User: The target is a spore germination GerAC-like C-terminal domain-containing protein from Syntrophomonas, or possibly one domain of it.

Target sequence: MKKSFLLLFLLLLGFNPGCGVTELDKASIPLGLGVDVDGEQIVVSTELASPISPEQIESSSGPDFYVISGRGPTVVEAARKITLQIPRNPLWSHTNTMIIGEKLARQDMALFMDFLSRNRYVRKNIPVFVSSQSTPEEILSVKPPIEPHPSIAIKNILSLQEKQLGIYVPIDLKEMEFRFLSPGIEPLVPQVSILESDTGKRLRLEGAAVFRGRKMVGSFNEMESRGYRWMSPRRIQGGLFLVPSPLHSGKQISLELSRSQAQITPKLQEGAIIIQIKIKAEGNFYEQNEVGELFTRERFRGIEELANQEIKRQILLAINKAQELNSDVFGWGQMIKQNYPQQWEKMEGNWDELFPTVGKQIKVDFSLRRSYLADRSFKFQ

Starting minibinder, 64 residues: SEEARAREEKAMRRLLELMESTGGSAESAKLVLAIFERKFGKSDNPAYREILREMKEIVRERTQ

This is the structural model for those sequences.
């Protein structure tokens, strides 16, 4: 009797696994994950890949993905409600993108941080976003025009714009967690919104969420985010920016960044800390064919000075906004700790009040490298 | 080839997506247009003119 029941059970496994299990296994592959609040509940949303192949499989009528949400008092409980809606546990390790709801970010990140501290499934080296004027569920439900998966589309847009335009700096879950747990530095997290247009919904990068402690307290706009990028502790490459044309009033010229490096040094002067910010950057004309009249040595120096002024302006916009929000997204506190550990011990407990009062000195040295490199050789002889 | 043309059109539309994905800034839209023209300005792909028109309209709207 028991042996016959076991044999019947094994036969049932043999008849069912191939067709239904394969489709359900593909539907259990999460690509994007969203966490928000609705009232007193945590809402977890996930983009699950459809088992249906790309459009090259003709006449496919099924969606490329599904969005499923669960609700509960914690992130884990909300995620468990998703597993009740599908026959197999999601492979959370396939998650490519994390989206934090703006409501959650503004309310309190504590429950999200508790989830991260206990988490063994979601990789921490994935990009993180905060939603803007929308929920993570709504964002993950937008069908992109080219990339079939919204979580991958957002990730690709973030990488492409940082390399091509130099606006928003990516941050992953590991770096965000480190900044939340570390005195003297705060997270700055790119924001995603939904753009309504005549051709349908689109996903858009719109701002960067500024945190103080466990709460979002404001956002950077595009120019403030560019200013933040200029102050990156690592050498940066790529991006485009505009300066006024020295030849034609009301017109602008495009400059391409080859490389830039920031040197940020706290200095103790008369009992106060002042942050020295030195930017050394190299670039070229991007639209050379349209501005042939700019290829003179005199005009190159004028453009370099306009670039210095524009870069300094962007840096000041970032600093002013961060100090207005009492949020050290630059990690100046950590730099003070490294250079002046005894002073930092006196400042750490009061850093939120001190950060807005910290002085800065900004020097920018932008050099044009194409035709100007040849002209500079003549000048230096 | 037809596959190469489709890949090129996809690359063009990724730049349009980049332009749309950068907030309401006229400055960022102009920069993406400059990238598009540098990369595809000599293309014989039929999609070029259509996407260029869409991009120029976005730039115009954001400069008003």
């Amino acid at each position: 009797m028991k042996k016959s029941f076991l044999l019947l059970f094994l036969l049932l496994l043999g008849f069912n696994p191939g067709c239904g299990v394969t489709e359900l296994d593909k539907a259990s592959i999460p690509l994007g994950l969203g966490v928000d609040v609705d009232g007193e509940q945590i809402v977890v949303s996930t983009e699950l890949a459809s088992p249906i192949s790309p459009e090259q499989i003709e006449s496919s009528s099924g969606p490329d993905f599904y969005v499923i949400s669960g609700r509960g008092p914690t992130v884990v409980e909300a995620a468990r409600k998703i597993t009740l809606q599908i026959p197999r546990n999601p492979l959370w390790s396939h998650t490519n993108t994390m989206i934090i709801g703006e409501k959650l970010a503004r309310q309190d990140m504590a429950l999200f941080m508790d989830f991260l501290s206990r988490n063994r499934y979601v990789r921490k080296n994935i990009p993180v976003f905060v939603s803007s004027q929308s929920t993570p569920e709504e964002i993950l439900s937008v069908k992109p025009p080219i990339e079939p998966h919204p979580s991958i589309a957002i990730k690709n847009i973030l990488s492409l714009q940082e390399k091509q335009l130099g606006i928003y700096v990516p941050i992953d879950l590991k770096e965000m967690e480190f900044r939340f747990l570390s005195p003297g530095i705060e997270p700055l997290v790119p924001q995603v919104s939904i753009l309504e247009s005549d051709t349908g919904k689109r996903l858009r990068l719109e701002g960067a969420a500024v945190f103080r402690g466990r709460k979002m307290v404001g956002s950077f706009n595009e120019m403030e985010s560019r200013g933040y990028r200029w102050m990156s502790p690592r050498r940066i490459q790529g991006g485009l920016f505009l300066v006024p044309s020295p030849l034609h009033s009301g017109k602008q010229i495009s400059l391409e960044l080859s490389r830039s490096q920031a040197q940020i040094t706290p200095k103790l002067q008369e009992g106060a800390i002042i942050i020295q910010i030195k930017i050394k950057a190299e670039g070229n004309f991007y639209e050379q064919n349209e501005v042939g009249e700019l290829f003179t040595r005199e005009r190159f120096r004028g453009i370099e000075e306009l670039a210095n002024q524009e870069i300094k302006r962007q840096i000041l916009l970032a600093i002013n906004k961060a100090q207005e929000l009492n949020s050290d997204v630059f990690g100046w506190g950590q730099m003070i700790k490294q250079n002046y550990p005894q002073q930092w011990e006196k400042m750490e407990g009061n850093w939120d009040e001190l950060f807005p009062t910290v002085g800065k000195q900004i020097k920018v040295d932008f050099s044009l490298r194409r035709s100007y490199l040849a002209d500079r050789s003549f000048k230096f002889q | 080839s037809e596959e190469a043309r489709a890949r090129e059109e996809k690359a063009m539309r990724r730049l349009l997506e980049l332009m749309e994905s950068t907030g309401g800034s006229a400055e960022s839209a102009k920069l993406v247009l400059a990238i598009f023209e540098r990369k595809f300005g000599k293309s014989d792909n039929p999609a070029y003119r259509e996407i260029l028109r869409e991009m120029k309209e976005i730039v115009r709207e954001r400069t008003q």

What is the site like?

Model: It spans helices, strands and loops, mixing hydrophobic target residues such as Ile157, Leu165 and Leu242 with charged ones such as Arg202 and Glu222. All structures here are predicted, and each outcome is computed from their interfaces rather than measured.

User: What does Glu20Ala do in the binder's first helix?

Model: The starting design has no reliable placement, so Glu20's contacts are unknown. The change is predicted to be helpful. Ala20 grazes target Leu195, Arg202 and Arg204, which hardly explains the gain. This mutant becomes the reference, the best design so far and the base for further changes.

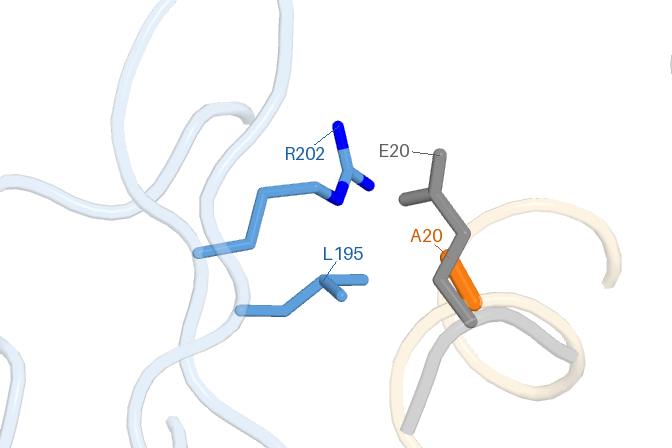
Glu20Ala beside target Leu195 and Arg202, with the old side chain gray, the new one orange and target residues blue. These views use one predicted model apiece and draw its polar contacts as dashes; the text follows the consensus of the predictions, so the two can differ.

User: How about Ala20Val/Ser28Gly?

Model: Ala20 has those light contacts, while Ser28, in the second helix, brushes target Leu165, Ile167 and Glu222. The calculation strongly disfavors the pair, and the binder has no dependable position. Branched valine and flexible glycine both tend to weaken helices, so either could be responsible.

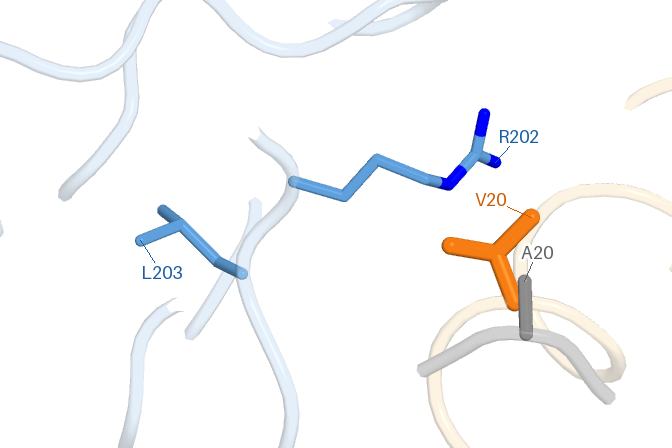
Ala20Val, overlaid on the reference pose, near target Arg202 and Leu203.

User: And Glu27Lys?

Model: Glu27, in the second helix, rests against target Leu242. Lysine is expected to reduce affinity sharply. No convincing complex emerges. Reversing the charge may upset local electrostatics, though the leucine contact cannot account for that.

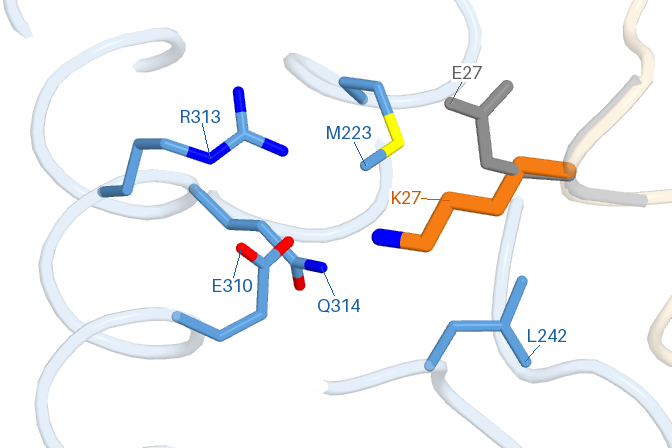
Glu27Lys, overlaid on the reference pose, with target Met223, Leu242, Glu310, Arg313 and Gln314.

User: What happens with Arg13Lys/Ser28Gln?

Model: Arg13, in the first helix, just reaches target Ile146, and Ser28 lies by target Leu165, Ile167 and Glu222. These changes are predicted to be very harmful, leaving the binder's placement uncertain. Glutamine may be too long for serine's space, but its effect is not isolated.

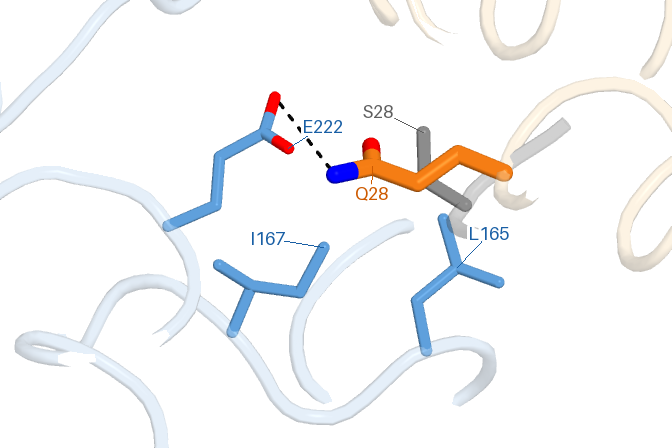
Ser28Gln with target Leu165, Ile167 and Glu222.

User: What about Arg14Met?

Model: Arg14, in the first helix, skims target Ile146, Glu147 and Leu160. Methionine is predicted to boost binding greatly. It settles against Ile146, whose hydrophobic surface probably suits a flexible nonpolar side chain better than a charged one. This mutant is the new reference.

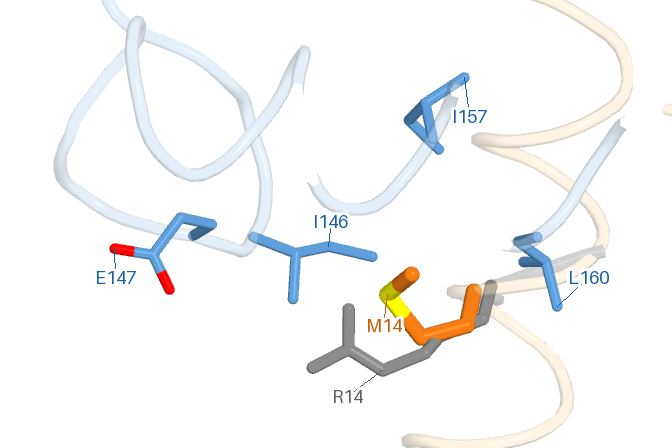
Arg14Met with target Ile146, Glu147, Ile157 and Leu160.

User: How does Ser28Glu fare?

Model: Ser28 still lightly contacts target Leu165, Ile167 and Glu222. Glutamate is heavily disfavored by the calculation, with no reliable docking. Repulsion from Glu222 may contribute. Together with the glycine and glutamine mutants, this suggests that serine's small polar side chain fits particularly well.

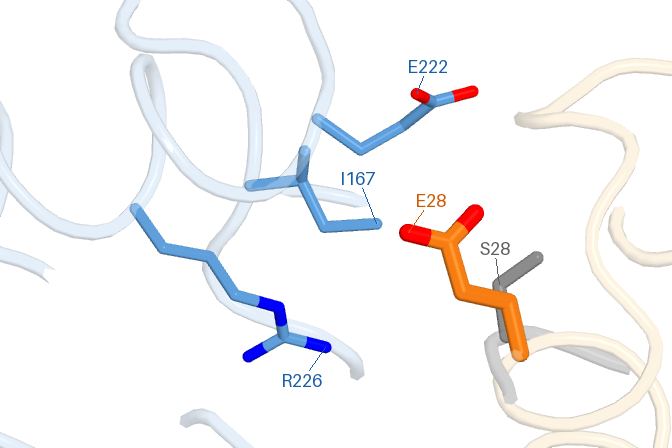
Ser28Glu with target Ile167, Glu222 and Arg226.

User: And Met14Arg/Ser21Asp?

Model: Met14 leans on target Ile146. Ser21, ending the first helix, sits against target Ile157 and hydrogen-bonds to the backbone of Leu203, while its own backbone bonds to that of Leu205. The pair is predicted to diminish binding severely, and no clear pose remains. It undoes the methionine gain, and aspartate may also bury a charge against the target's strand.

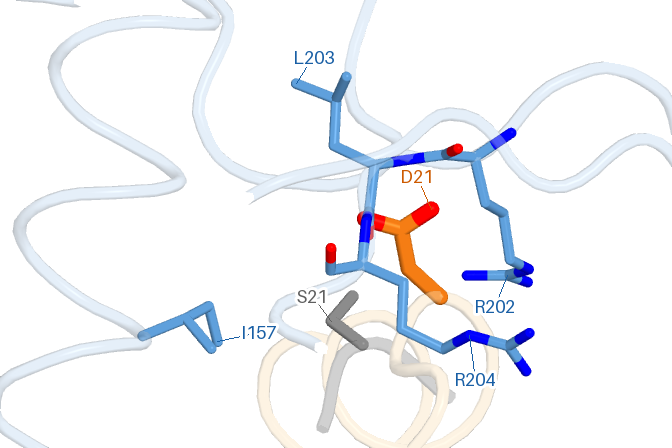
Ser21Asp, overlaid on the reference pose, with target Ile157, Arg202, Leu203 and Arg204.

User: What does Ser21Leu do?

Model: It replaces that same serine, nestled by target Ile157, Leu203 and Leu205, and is expected to reduce affinity. Leucine touches Ile157 and Leu203 and keeps the backbone bond to Leu205, but has no hydroxyl to bond with Leu203. Binder Met14 also loses its packing on target Ile146, and binder Glu17 and Ala20 lose their salt bridge and packing with target Arg202. The extra bulk probably shifts the helix.

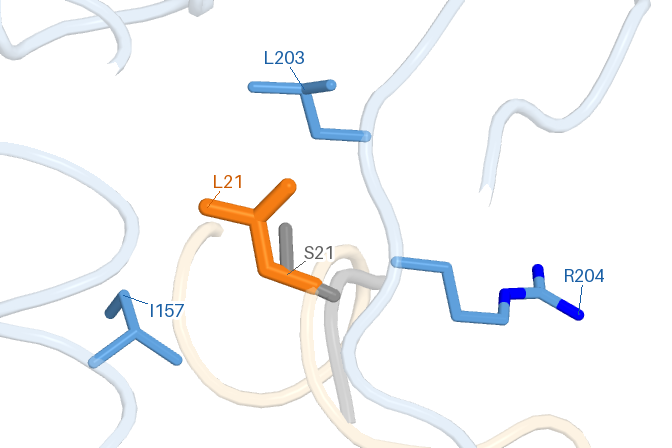
Ser21Leu with target Ile157, Leu203 and Arg204.

User: How about Glu3Gly/Lys30Arg?

Model: Glu3, in the first helix, has no lasting target contact, and Lys30, in the second, grazes target Gln252. The changes are predicted to be harmless but bring no clear gain, so the reference stands. Gly3 and Arg30 engage as little as their predecessors, which likely explains this, although binder Arg38 loses its hydrogen bond to the backbone of target Tyr286.

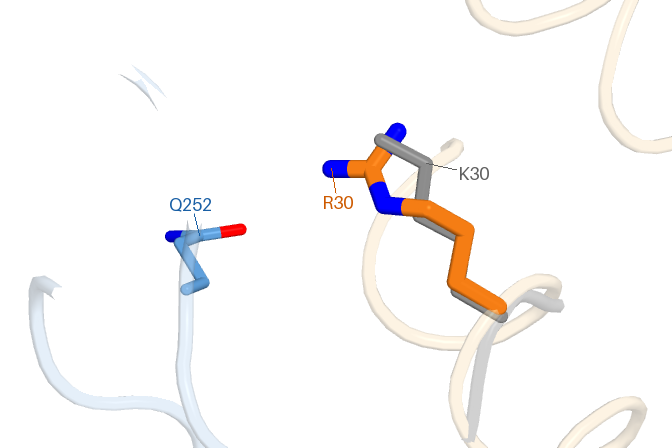
Lys30Arg beside target Gln252.

User: What comes of Ala20Glu/Glu37Arg?

Model: Ala20 now rests on target Arg202, while Glu37, in the second helix, has no consistent partner on the target. The calculation favors this mutant, making it the reference. Glu20 lies against Arg202, forms a salt bridge with it, and hydrogen-bonds through its backbone to target Arg204. Arg37 forms a salt bridge with target Glu287. Since alanine earlier outdid glutamate at position 20, Arg37 may supply the gain, but neither change is isolated here.

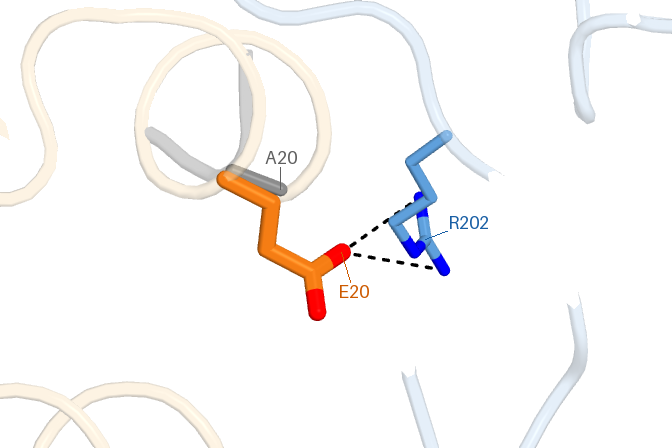
Ala20Glu beside target Arg202.

User: And Leu18Lys/Gly23Ala?

Model: Leu18, in the first helix, presses on target Leu160 and Gln161. Gly23, in the following loop, shares a backbone hydrogen bond with target Leu205. This combination is predicted to be highly harmful, and the binder cannot be placed with confidence. Lysine brings charge to a largely nonpolar contact, and alanine may restrict a turn that needs glycine. Either could matter.

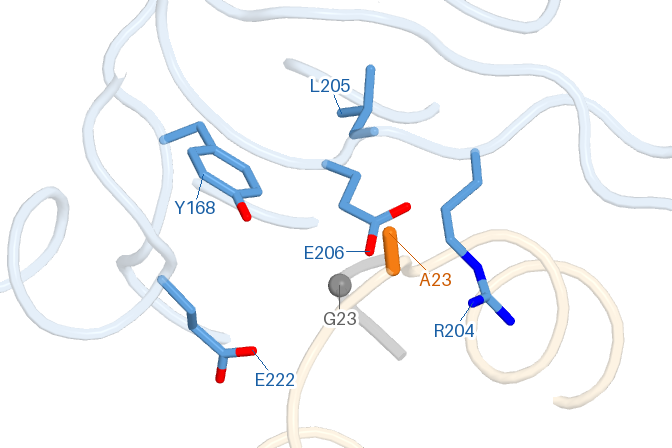
Gly23Ala, overlaid on the reference pose, with target Tyr168, Arg204, Leu205, Glu206 and Glu222.

User: What about Ser25Ala/Ala34Phe?

Model: Loop residue Ser25 hydrogen-bonds to target Glu222, and Ala34, in the second helix, fits against target Tyr286 and Glu287. The pair is predicted to diminish binding greatly. Ala25 only brushes Glu222, while Phe34 adds contacts with target Leu242 and Ser254. Binder Gly23 and Ser28 gain hydrogen bonds to Glu222, and binder Glu17 meets target Ile157. However, binder Ser21 loses its bond to target Leu203, and binder Glu20 and Thr22 stop packing against target Arg202 and Gln161, respectively. The missing hydroxyl or the large ring may rearrange the interface at a cost the new contacts cannot repay.

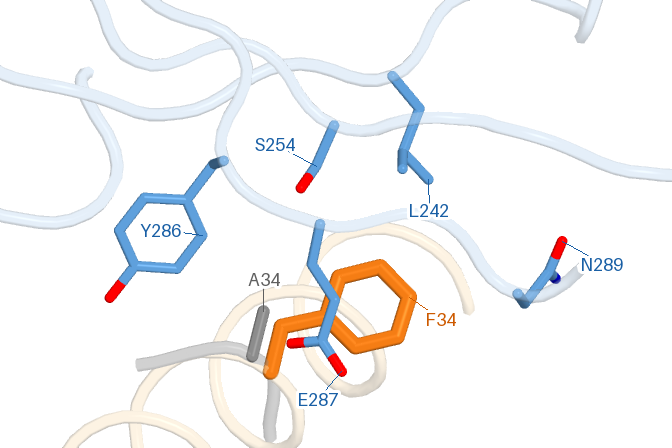
Ala34Phe with target Leu242, Ser254, Tyr286, Glu287 and Asn289.

User: How does Arg5Leu/Glu20Ala/Gly24Ser fare?

Model: Arg5, in the first helix, has no stable target contact. Glu20 engages target Arg202 and Arg204, and loop residue Gly24 skims Arg204. Together the changes are expected to enhance affinity, and this mutant becomes the reference. Leu5 stays unengaged, Ala20 keeps the packing on Arg202, and Ser24 hydrogen-bonds to target Glu206. That bond plausibly helps anchor the loop, though the credit cannot be assigned.

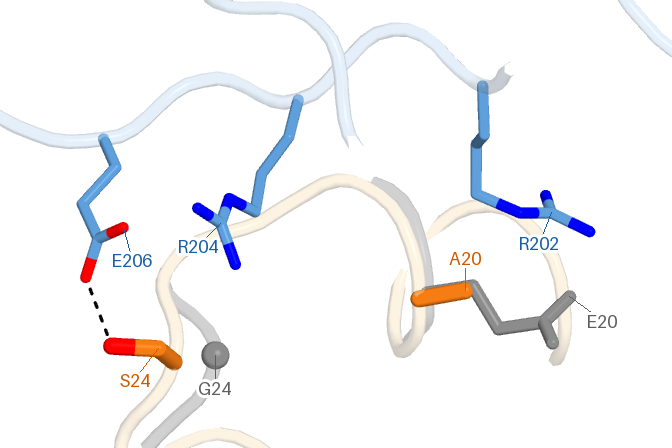
Glu20Ala/Gly24Ser with target Arg202, Arg204 and Glu206.

User: And Val32Lys?

Model: Val32, in the second helix, sits against target Leu165. Lysine is strongly disfavored by the calculation. It still reaches Leu165, and the backbone of binder Ser24 gains a bond to target Glu222, but binder Leu18 and Thr22 lose their packing on target Gln161 and Leu165, respectively. A long, charged side chain probably disturbs this hydrophobic cluster.

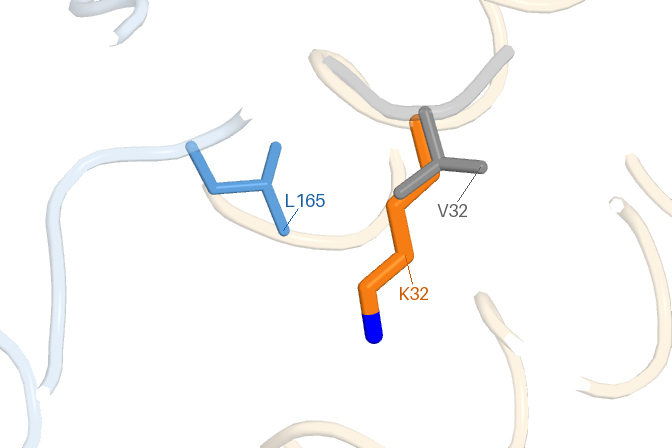
Val32Lys beside target Leu165.

User: Which design is best overall?

Model: The one carrying Arg5Leu/Arg14Met/Glu20Ala/Gly24Ser/Glu37Arg. It has a confidently modelled interface and is predicted to bind far better than the start.

Its sequence: SEEALAREEKAMRMLLELMASTGSSAESAKLVLAIFRRKFGKSDNPAYREILREMKEIVRERTQ

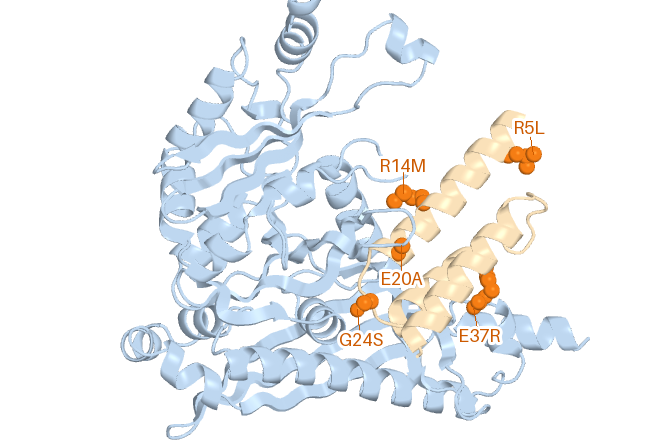
The final complex, with the target pale blue, the binder pale orange and side chains that differ from the start as orange spheres.

User: So what does this target want from a binder?

Model: The predictions favor nonpolar side chains on both helices: binder Met14 on target Ile146, Leu18 on Leu160, and Val32 on Leu165. Binder Leu31 and Ile35, never varied, cover the patch around target Leu240.

Around the loop, they favor small hydrogen-bonding residues: binder Ser21, Gly23, Ser24 and Ser25 meet target Leu203, Leu205, Glu206 and Glu222, respectively. Salt bridges join binder Glu17, Arg37 and Arg38 to target Arg202, Glu287 and Glu256, though none is tested alone.

They also favor keeping binder Glu27 and Ser28, with alanine at 20, where glutamate can be accommodated too. They argue against positive charge at 14, 27 or 32 and larger side chains at 21 or 28. Less certainly, because those changes come paired, they discourage charge at 18 and added bulk at 23 or 34.